A glutamate in a surface loop of TusC, a subunit of a sulfurtransferase complex from Pseudoalteromonas, gives the site considered here its character. It lies in a short acidic stretch, next to strands and a helix that present isoleucines among polar side chains. The binder is a nanobody, and both chains are numbered sequentially. All structures and changes in binding come from computed predictions of the interface, and none is measured.

The target sequence is: MKNILVIQTYSPFDGVKCREALDTALIFAAIDQNVSILFKDDAVFCLHPEQNPALANLKDYFKTLKMLELYDIENIYACKQSLQSRGINISNLHLDCIIVDNAQIKKILLTQDHLVNM

The starting nanobody is: EVQLVESGGRLVRTGGSLRLSCAASGLTGRILRMSWFRQAPGKEREVVADIVVRDDITWHADFVKGRFTISRDNAKNTVYLQMNSLKPEDTAVYYCARRAREGGRRTTHWGQGTQVTVSS

The predicted pose of the binder on its target:
């Protein structure tokens, strides 16, 4: 069993990248890896689907996002600086995210066996 | 059998301080998180603070940030909540919770709770 961090940095406007990151995380969890996901940079827009019109047409994206809470993703991290610089209000998230600063992100990276950049 | 026992809850004046403890025993599975929750009368149980064990990350809810600090003693399987600058709205039953992976499933075990009352 390996510690895997899926790092998502792409905007929802870059096509299906937000969905591919979620699918990748769920696939690793399905084979009993210890999977976490970090939303950083423009990917933090993927955490506010109700506040981002680009995601309104991605019906399966909302389903998959909620599955992270129900299934085997251990930790869902969101970059504090990325959220703040984009003015994103996290109080309306239905997703149980752990807000982490840059020092905490460095610490998280050091505890992973594999990093998967998406 | 996993057992979580909270202690330290009592009556305290506004502005006061209190430290809660949660001792864990009978541990099974791979630990994921240790948490403090609270439930005021007539309200839903809400998360106050977490320790993410694998990555050693702490998190605190905005309504307690700067006032409460979660910490853990790895050697004693004990988690603490240091509560400073207490307000009447902090009055609640405080619960310790342990999330773990047992087999292929996530499980949550709760303590019995400890009452914190903050008087005006």
């Amino acid at each position: 069993m390996k510690n895997i961090l899926v790092i998502q940095t792409y905007s929802p406007f870059d096509g299906v990248k937000c969905r591919e990151a979620l699918d990748t995380a769920l696939i690793f969890a399905a084979i009993d890896q210890n999977v976490s996901i970090l939303f950083k940079d423009d990917a933090v827009f993927c955490l506010h689907p109700e506040q981002n019109p680009a995601l309104a047409n991605l019906k399966d994206y909302f389903k998959t996002l909620k599955m992270l809470e129900l299934y085997d993703i251990e930790n869902i991290y969101a970059c504090k600086q990325s959220l703040q610089s984009r003015g994103i209000n996290i109080s309306n998230l239905h997703l149980d995210c752990i807000i982490v600063d840059n020092a905490q992100i460095k610490k998280i990276l050091l505890t992973q066996d594999h990093l998967v950049n998406m | 059998e996993v057992q979580l026992v909270e202690s330290g809850g009592r009556l305290v004046r506004t502005g006061g301080s209190l430290r809660l403890s949660c001792a864990a025993s009978g541990l099974t599975g791979r630990i994921l998180r240790m948490s403090w929750f609270r439930q005021a009368p007539g309200k839903e149980r809400e998360v106050v603070a977490d320790i993410v064990v694998r990555d050693d990350i702490t998190w605190h809810a905005d309504f307690v940030k700067g006032r409460f600090t979660i910490s853990r003693d790895n050697a004693k399987n004990t988690v603490y909540l240091q509560m400073n600058s207490l307000k009447p709205e902090d009055t609640a039953v405080y619960y310790c919770a342990r999330r773990a992976r047992e087999g292929g499933r996530r499980t949550t075990h709760w303590g019995q709770g400890t009452q914190v009352t903050v008087s005006s």

The glutamate, target E74, initially meets binder residues from every CDR: R30 and L32 in CDR1, R54 in CDR2 and R106 in CDR3. Binder R33 and R99 pair with target D96, while CDR2 lies against the target helix bearing Q104, K107 and I108. Each step alters the best design so far, called the reference, and is judged against it.

The first step evaluates L32I in CDR1 with R99K in CDR3, and the result is predicted to bind more tightly than the starting design. I32 only grazes target E74 and N75, where leucine rested against E74, and K99 preserves the salt bridge to target D96. Elsewhere, binder V52 gains contact with target Y77, and binder W59 a hydrogen bond to the backbone of target I99. Neither replacement can be credited separately, and both enter the reference.

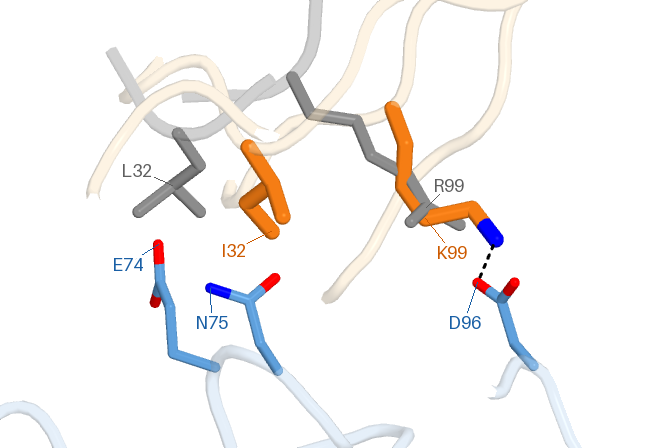
L32I and R99K beside target E74, N75 and D96, with old side chains gray, new ones orange and target residues blue. Dashes in these pictures mark polar contacts in a single prediction; some don't hold up in repeat predictions, and the text doesn't count them.

R33G, in CDR1, greatly weakens predicted binding. The arginine forms a salt bridge with target D96 and lies against target I98, whereas the glycine variant cannot be placed reliably on the target. Removing the side chain presumably sacrifices both interactions, and the reference stands.

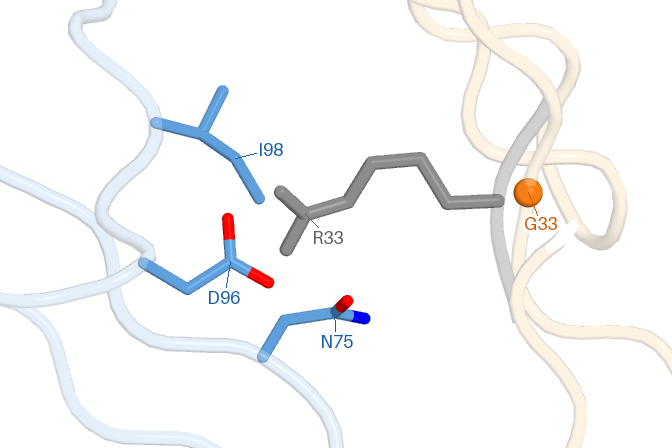
R33G, laid onto the reference pose, near target N75, D96 and I98.

The form carrying R30H in CDR1 and R54S in CDR2 is expected to grip the target far less tightly. In the reference, R30 pairs with target E74, while R54 touches target N3 and E74 and hydrogen-bonds to N34, S36 and Q112. The shorter side chains probably lack this reach, but the variant has no dependable modelled position, and the loss cannot be apportioned. Both are discarded.

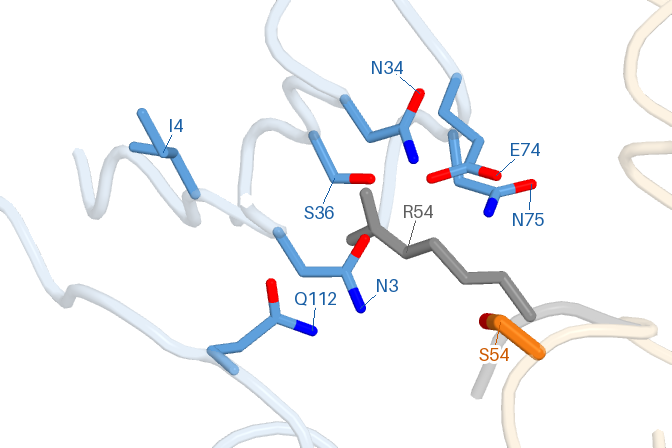
R54S among target N3, N34, S36, E74 and Q112.

Introduce R101I into CDR3, and the result is a decline in predicted binding. Arginine donates hydrogen bonds to the target backbone at Y71 and I73, which an isoleucine side chain cannot do, and I101 merely brushes target E74. Binder R54 also loses its hydrogen bonding to target N34. R101 is retained.

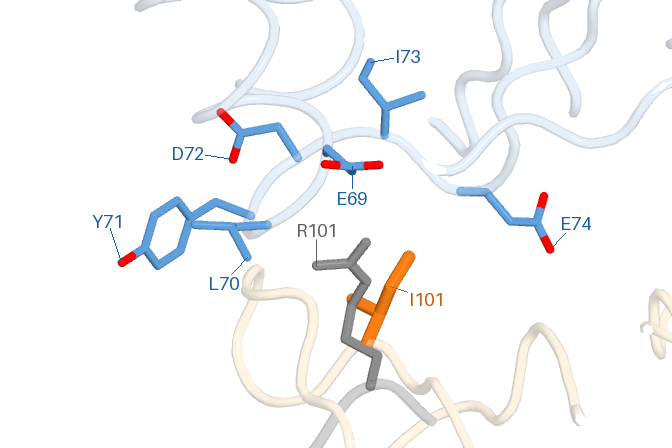
R101I beside the target stretch from E69 to E74.

If the binder undergoes R33N, its complex is predicted to form far less readily, and no reliable arrangement emerges. Asparagine is polar but short and neutral, so it seems unable to reproduce either the pairing with target D96 or the contact with target I98. It is not adopted.

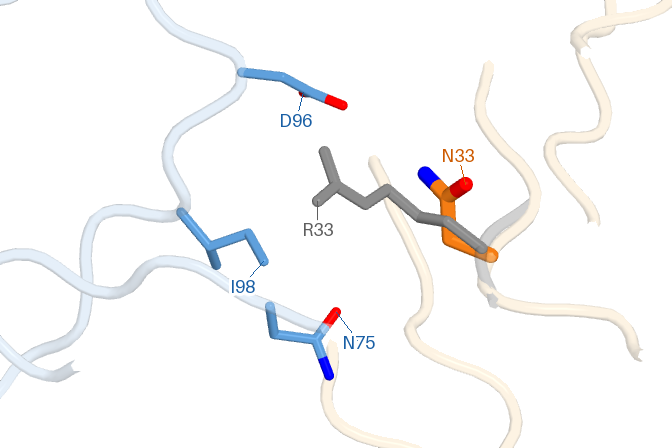
R33N, superimposed on the reference pose, with target N75, D96 and I98.

With R33D under evaluation, the modelled binder is far looser than the reference and has no well-defined position. Aspartate would put a negative charge where arginine complemented target D96. Repulsion may contribute, although the neutral replacements suggest that losing arginine is damaging enough. The reference is unchanged.

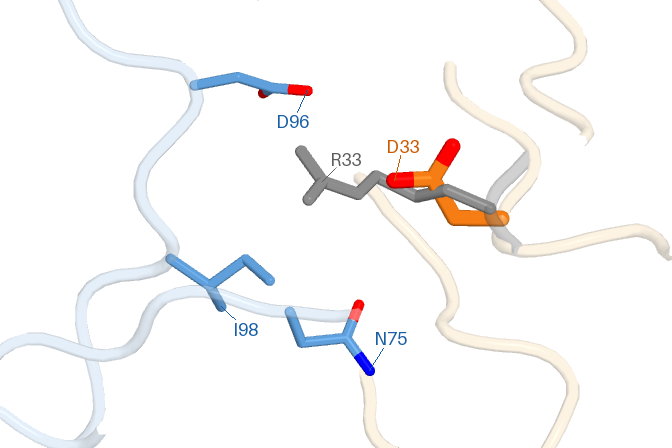
R33D in the reference pose, near target N75, D96 and I98.

R33W sharply weakens computed binding, again leaving the complex unresolved. Tryptophan could in principle cover target I98, but it offers target D96 no charge. Since small, polar, acidic and aromatic replacements all fare badly, the position appears to need length and positive charge, and R33 stays.

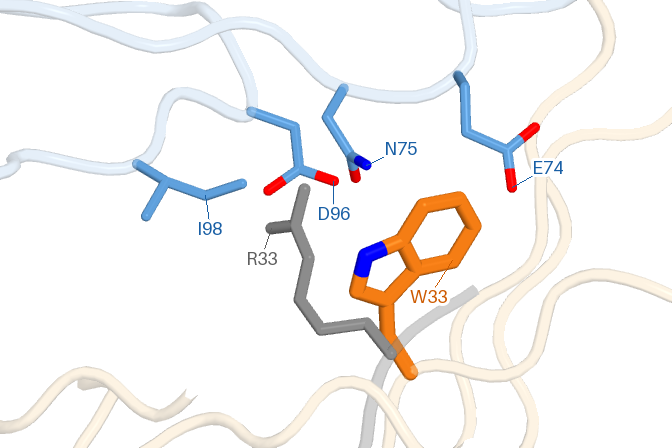
R33W, overlaid on the reference pose, with target E74, N75, D96 and I98.

The R54I form is predicted to hold the target much less tightly. Its branched hydrocarbon cannot make arginine's hydrogen bonds to target N34, S36 and Q112, and no trustworthy placement is found. Replacing R54 is thus costly even with binder R30 intact, plausibly because isoleucine, like serine, lacks reach and charge. Arginine is kept.

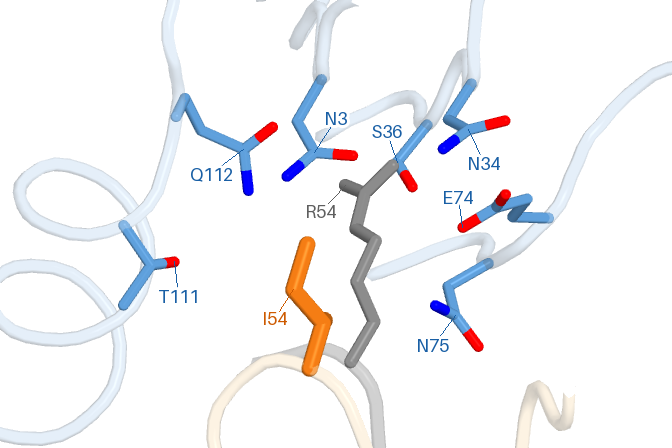
R54I among target N3, N34, S36, E74 and Q112.

Introducing D55A into CDR2 brings a steep decline in predicted binding. The aspartate hydrogen-bonds to target Y77, T111 and Q112 and sits against Y77 and I108. Alanine offers no polar group and less contact surface, which may be why the variant finds no settled position. It is set aside.

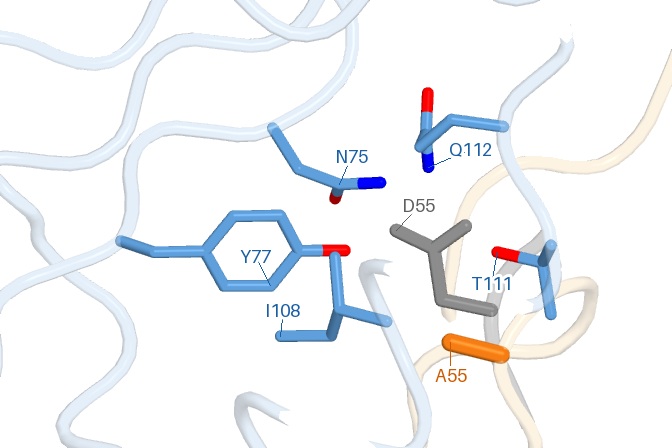
D55A near target Y77, I108, T111 and Q112.

If the binder undergoes W59V in CDR2, the complex is expected to form more readily. Tryptophan leans on target I99 and hydrogen-bonds to its backbone, whereas valine rests against target I98. Binder I32 also settles against target E74. A compact hydrophobic group may suit this strand well enough to outweigh the lost hydrogen bond, and V59 joins the reference.

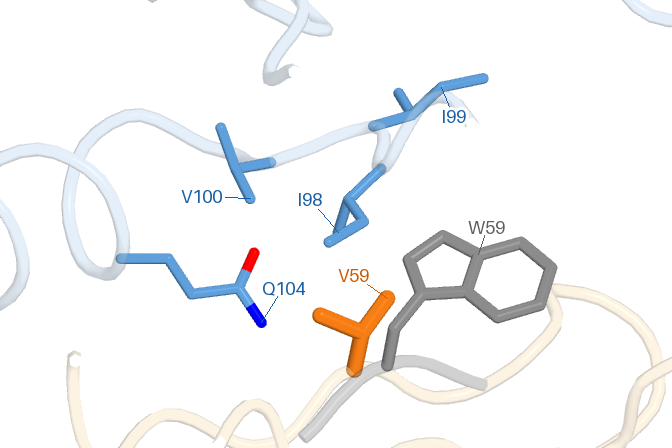
W59V beside target I98, I99, V100 and Q104.

The next replacement evaluated is D55E, and it yields a tighter predicted binder. Glutamate lies against target I108 and T111 but gives up aspartate's hydrogen bonds, and neighbouring binder R54 loses its own to target S36, Q112 and the N34 backbone. In exchange, binder R30 bonds to target N34, binder I57 meets target Q104, and binder K99 reaches the backbone of target E69. The local losses do not explain the gain, which may reflect a wider resettling of the interface. E55 is carried forward.

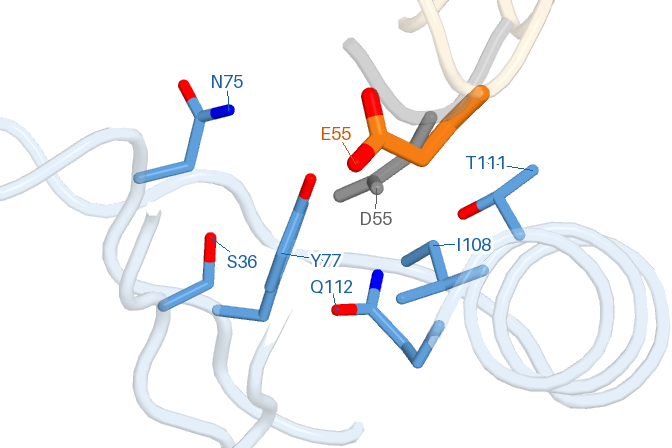
D55E near target Y77, I108, T111 and Q112.

V59W combined with K99T greatly weakens predicted binding. In the current reference, K99 forms a salt bridge with target E69 and hydrogen-bonds to the target backbone at E69, I73 and E74; threonine makes no lasting contact. W59 recovers its bond to the backbone of target I99. Losing the lysine is a likely cause, but tryptophan is already the less favoured residue at 59, so both may contribute. Neither is kept.

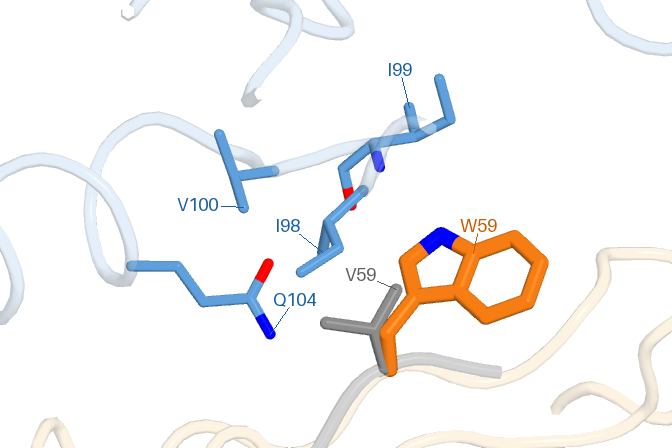
V59W beside target I98, I99, V100 and Q104.

The form bearing V59W and the CDR3 replacement R106K grips far less tightly in the model. R106 lies along target Y71, D72 and I73, bonds to N34 and pairs with E74. K106 instead takes up the target E69 and backbone contacts held by binder K99, which returns to target D96, while W59 only skims target I99. The lysines may be competing for one site, although the replacements are not separated. The reference stands.

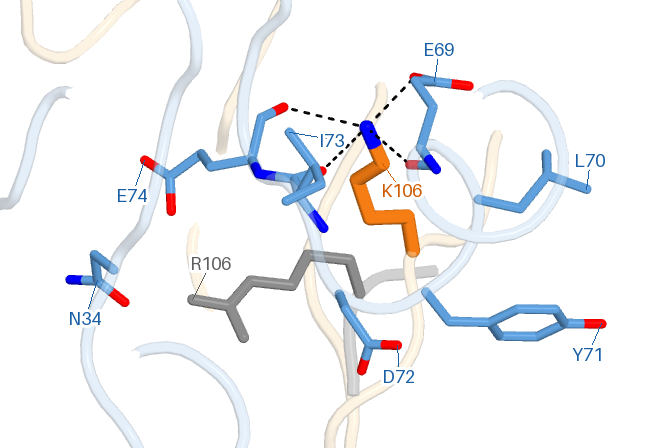
R106K with target N34 and the stretch from E69 to E74.

Introduce I32W, and predicted binding declines. Tryptophan keeps isoleucine's contact with target E74 and adds hydrogen bonds to that residue's backbone and to target N75. Binder K99, however, loses its hold on target E69 and the I73 backbone. The large ring apparently gains its contacts at the lysine's expense, and I32 remains.

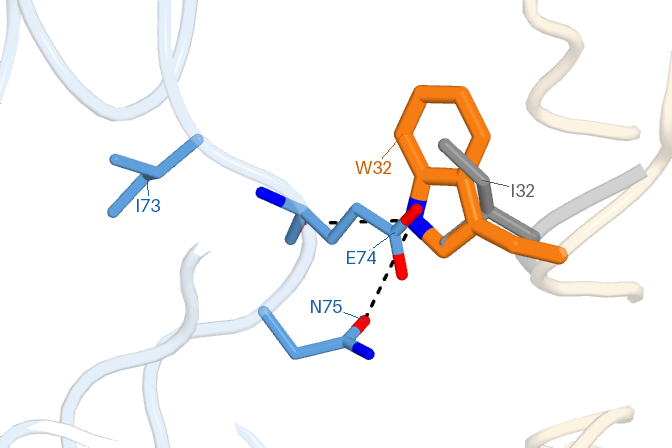
I32W next to target I73, E74 and N75.

If the binder undergoes both K99I and R101A, the complex is predicted to form much less readily. K99 engages the target's acidic stretch, and R101 by now touches target M1 and pairs with target D32. Neither nonpolar replacement maintains any contact. Removing positive charge from CDR3 probably suits this acidic surface poorly, and the pair is rejected.

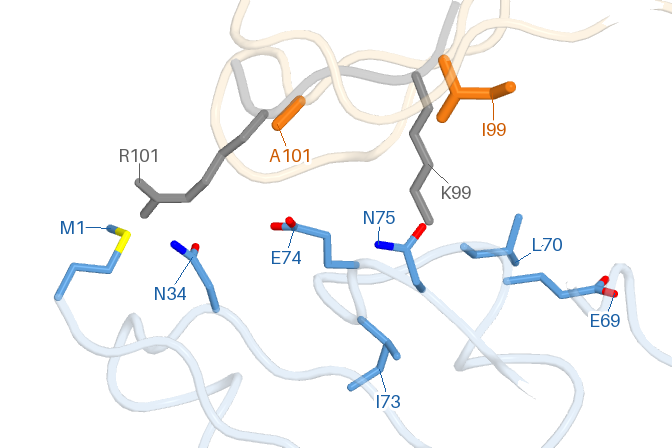
K99I and R101A near target M1, E69, I73 and E74.

When R101W is evaluated, the predicted binding is about as tight as that of the reference. Tryptophan preserves the contact with target M1 but forfeits the salt bridge to target D32, which therefore seems dispensable. The earlier penalty for isoleucine arises in a different setting, with R101 bonded to the target backbone. The reference keeps arginine.

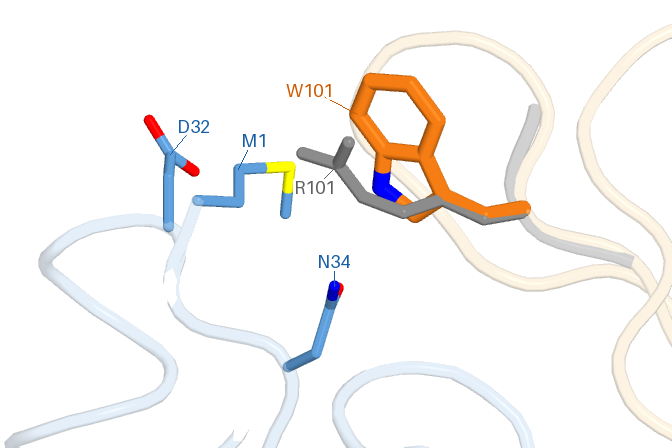
R101W beside target M1, D32 and N34.

I31T in CDR1, together with V59W, severely weakens computed binding. Neither residue at 31 makes persistent contact with the target, and W59 rests on target I99 where valine met I98. Binder K99 leaves the backbone of target E69 for target D96, and framework residue D62 of the binder loses its salt bridge to target K80. Every pair restoring tryptophan fares badly, which casts suspicion on it, but an indirect effect of I31T cannot be excluded. Both are dropped.

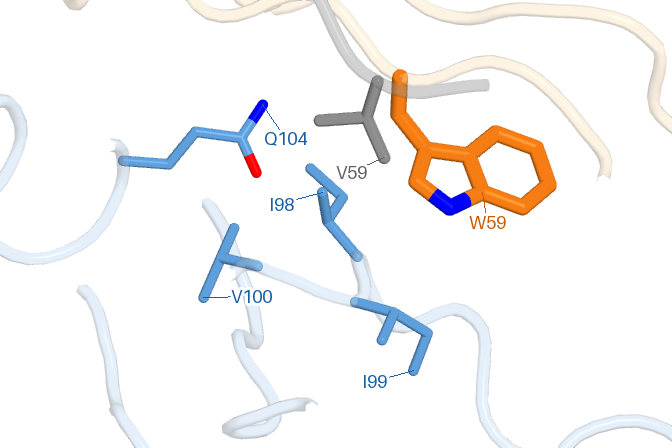
V59W with target I98, I99, V100 and Q104.

The T107N form, altered in CDR3, is expected to grip the target about as tightly as the reference. Threonine has only a glancing contact with target L70, and asparagine has none that persists, suggesting a peripheral position. The replacement is not adopted.

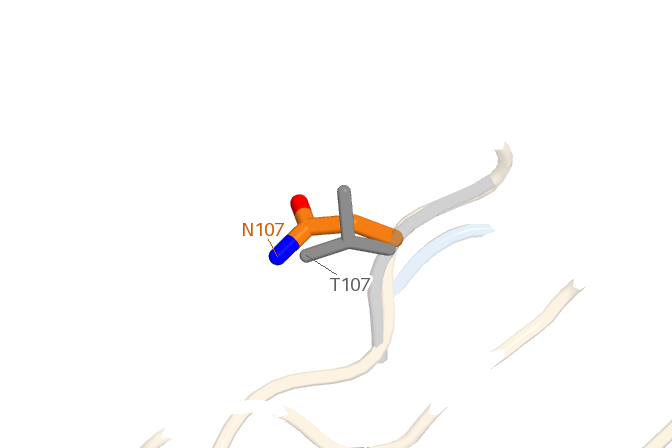
T107N, with no target residue close enough to be drawn.

The best design overall carries L32I, D55E, W59V and R99K. It is predicted to bind far better than the starting nanobody, and its interface is modelled with confidence.

Its sequence is: EVQLVESGGRLVRTGGSLRLSCAASGLTGRIIRMSWFRQAPGKEREVVADIVVREDITVHADFVKGRFTISRDNAKNTVYLQMNSLKPEDTAVYYCARKAREGGRRTTHWGQGTQVTVSS

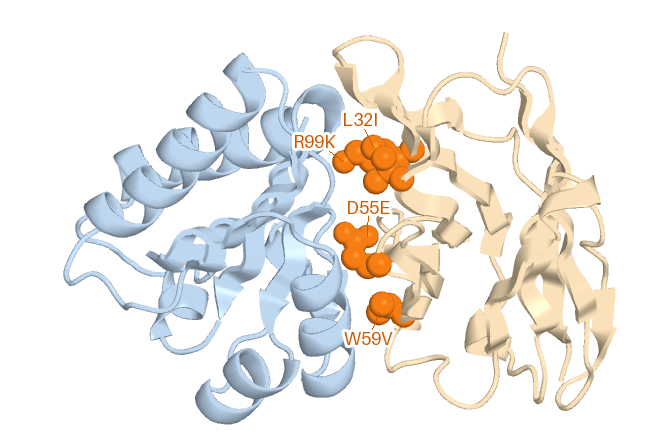
The final complex, with the target pale blue, the binder pale orange and the side chains changed by L32I, D55E, W59V and R99K as orange spheres.

The predictions favour a binder that meets this target's acidic residues with long, positively charged side chains. The clearest case is binder R33, against target D96 and I98. Arginine is also preferred at binder position 54, although that evidence precedes D55E, and its final contact is with target N3. In CDR3, K99 and R106 engage the target stretch from E69 to E74, supported by R30 from CDR1, though these positions are tested only in paired replacements. Along the target's strand and helix, the preference is for compact valine at binder position 59 and an acidic residue at 55, with glutamate ahead of aspartate.

Binder positions 101 and 107 allow some latitude, accepting tryptophan and asparagine respectively in the final setting. The predictions argue against removing the arginines at 33 and 54, trimming 55 to alanine, stripping CDR3 of positive charge, or placing tryptophan at 32 or 59, where its extra hydrogen bonding comes with weaker modelled binding overall.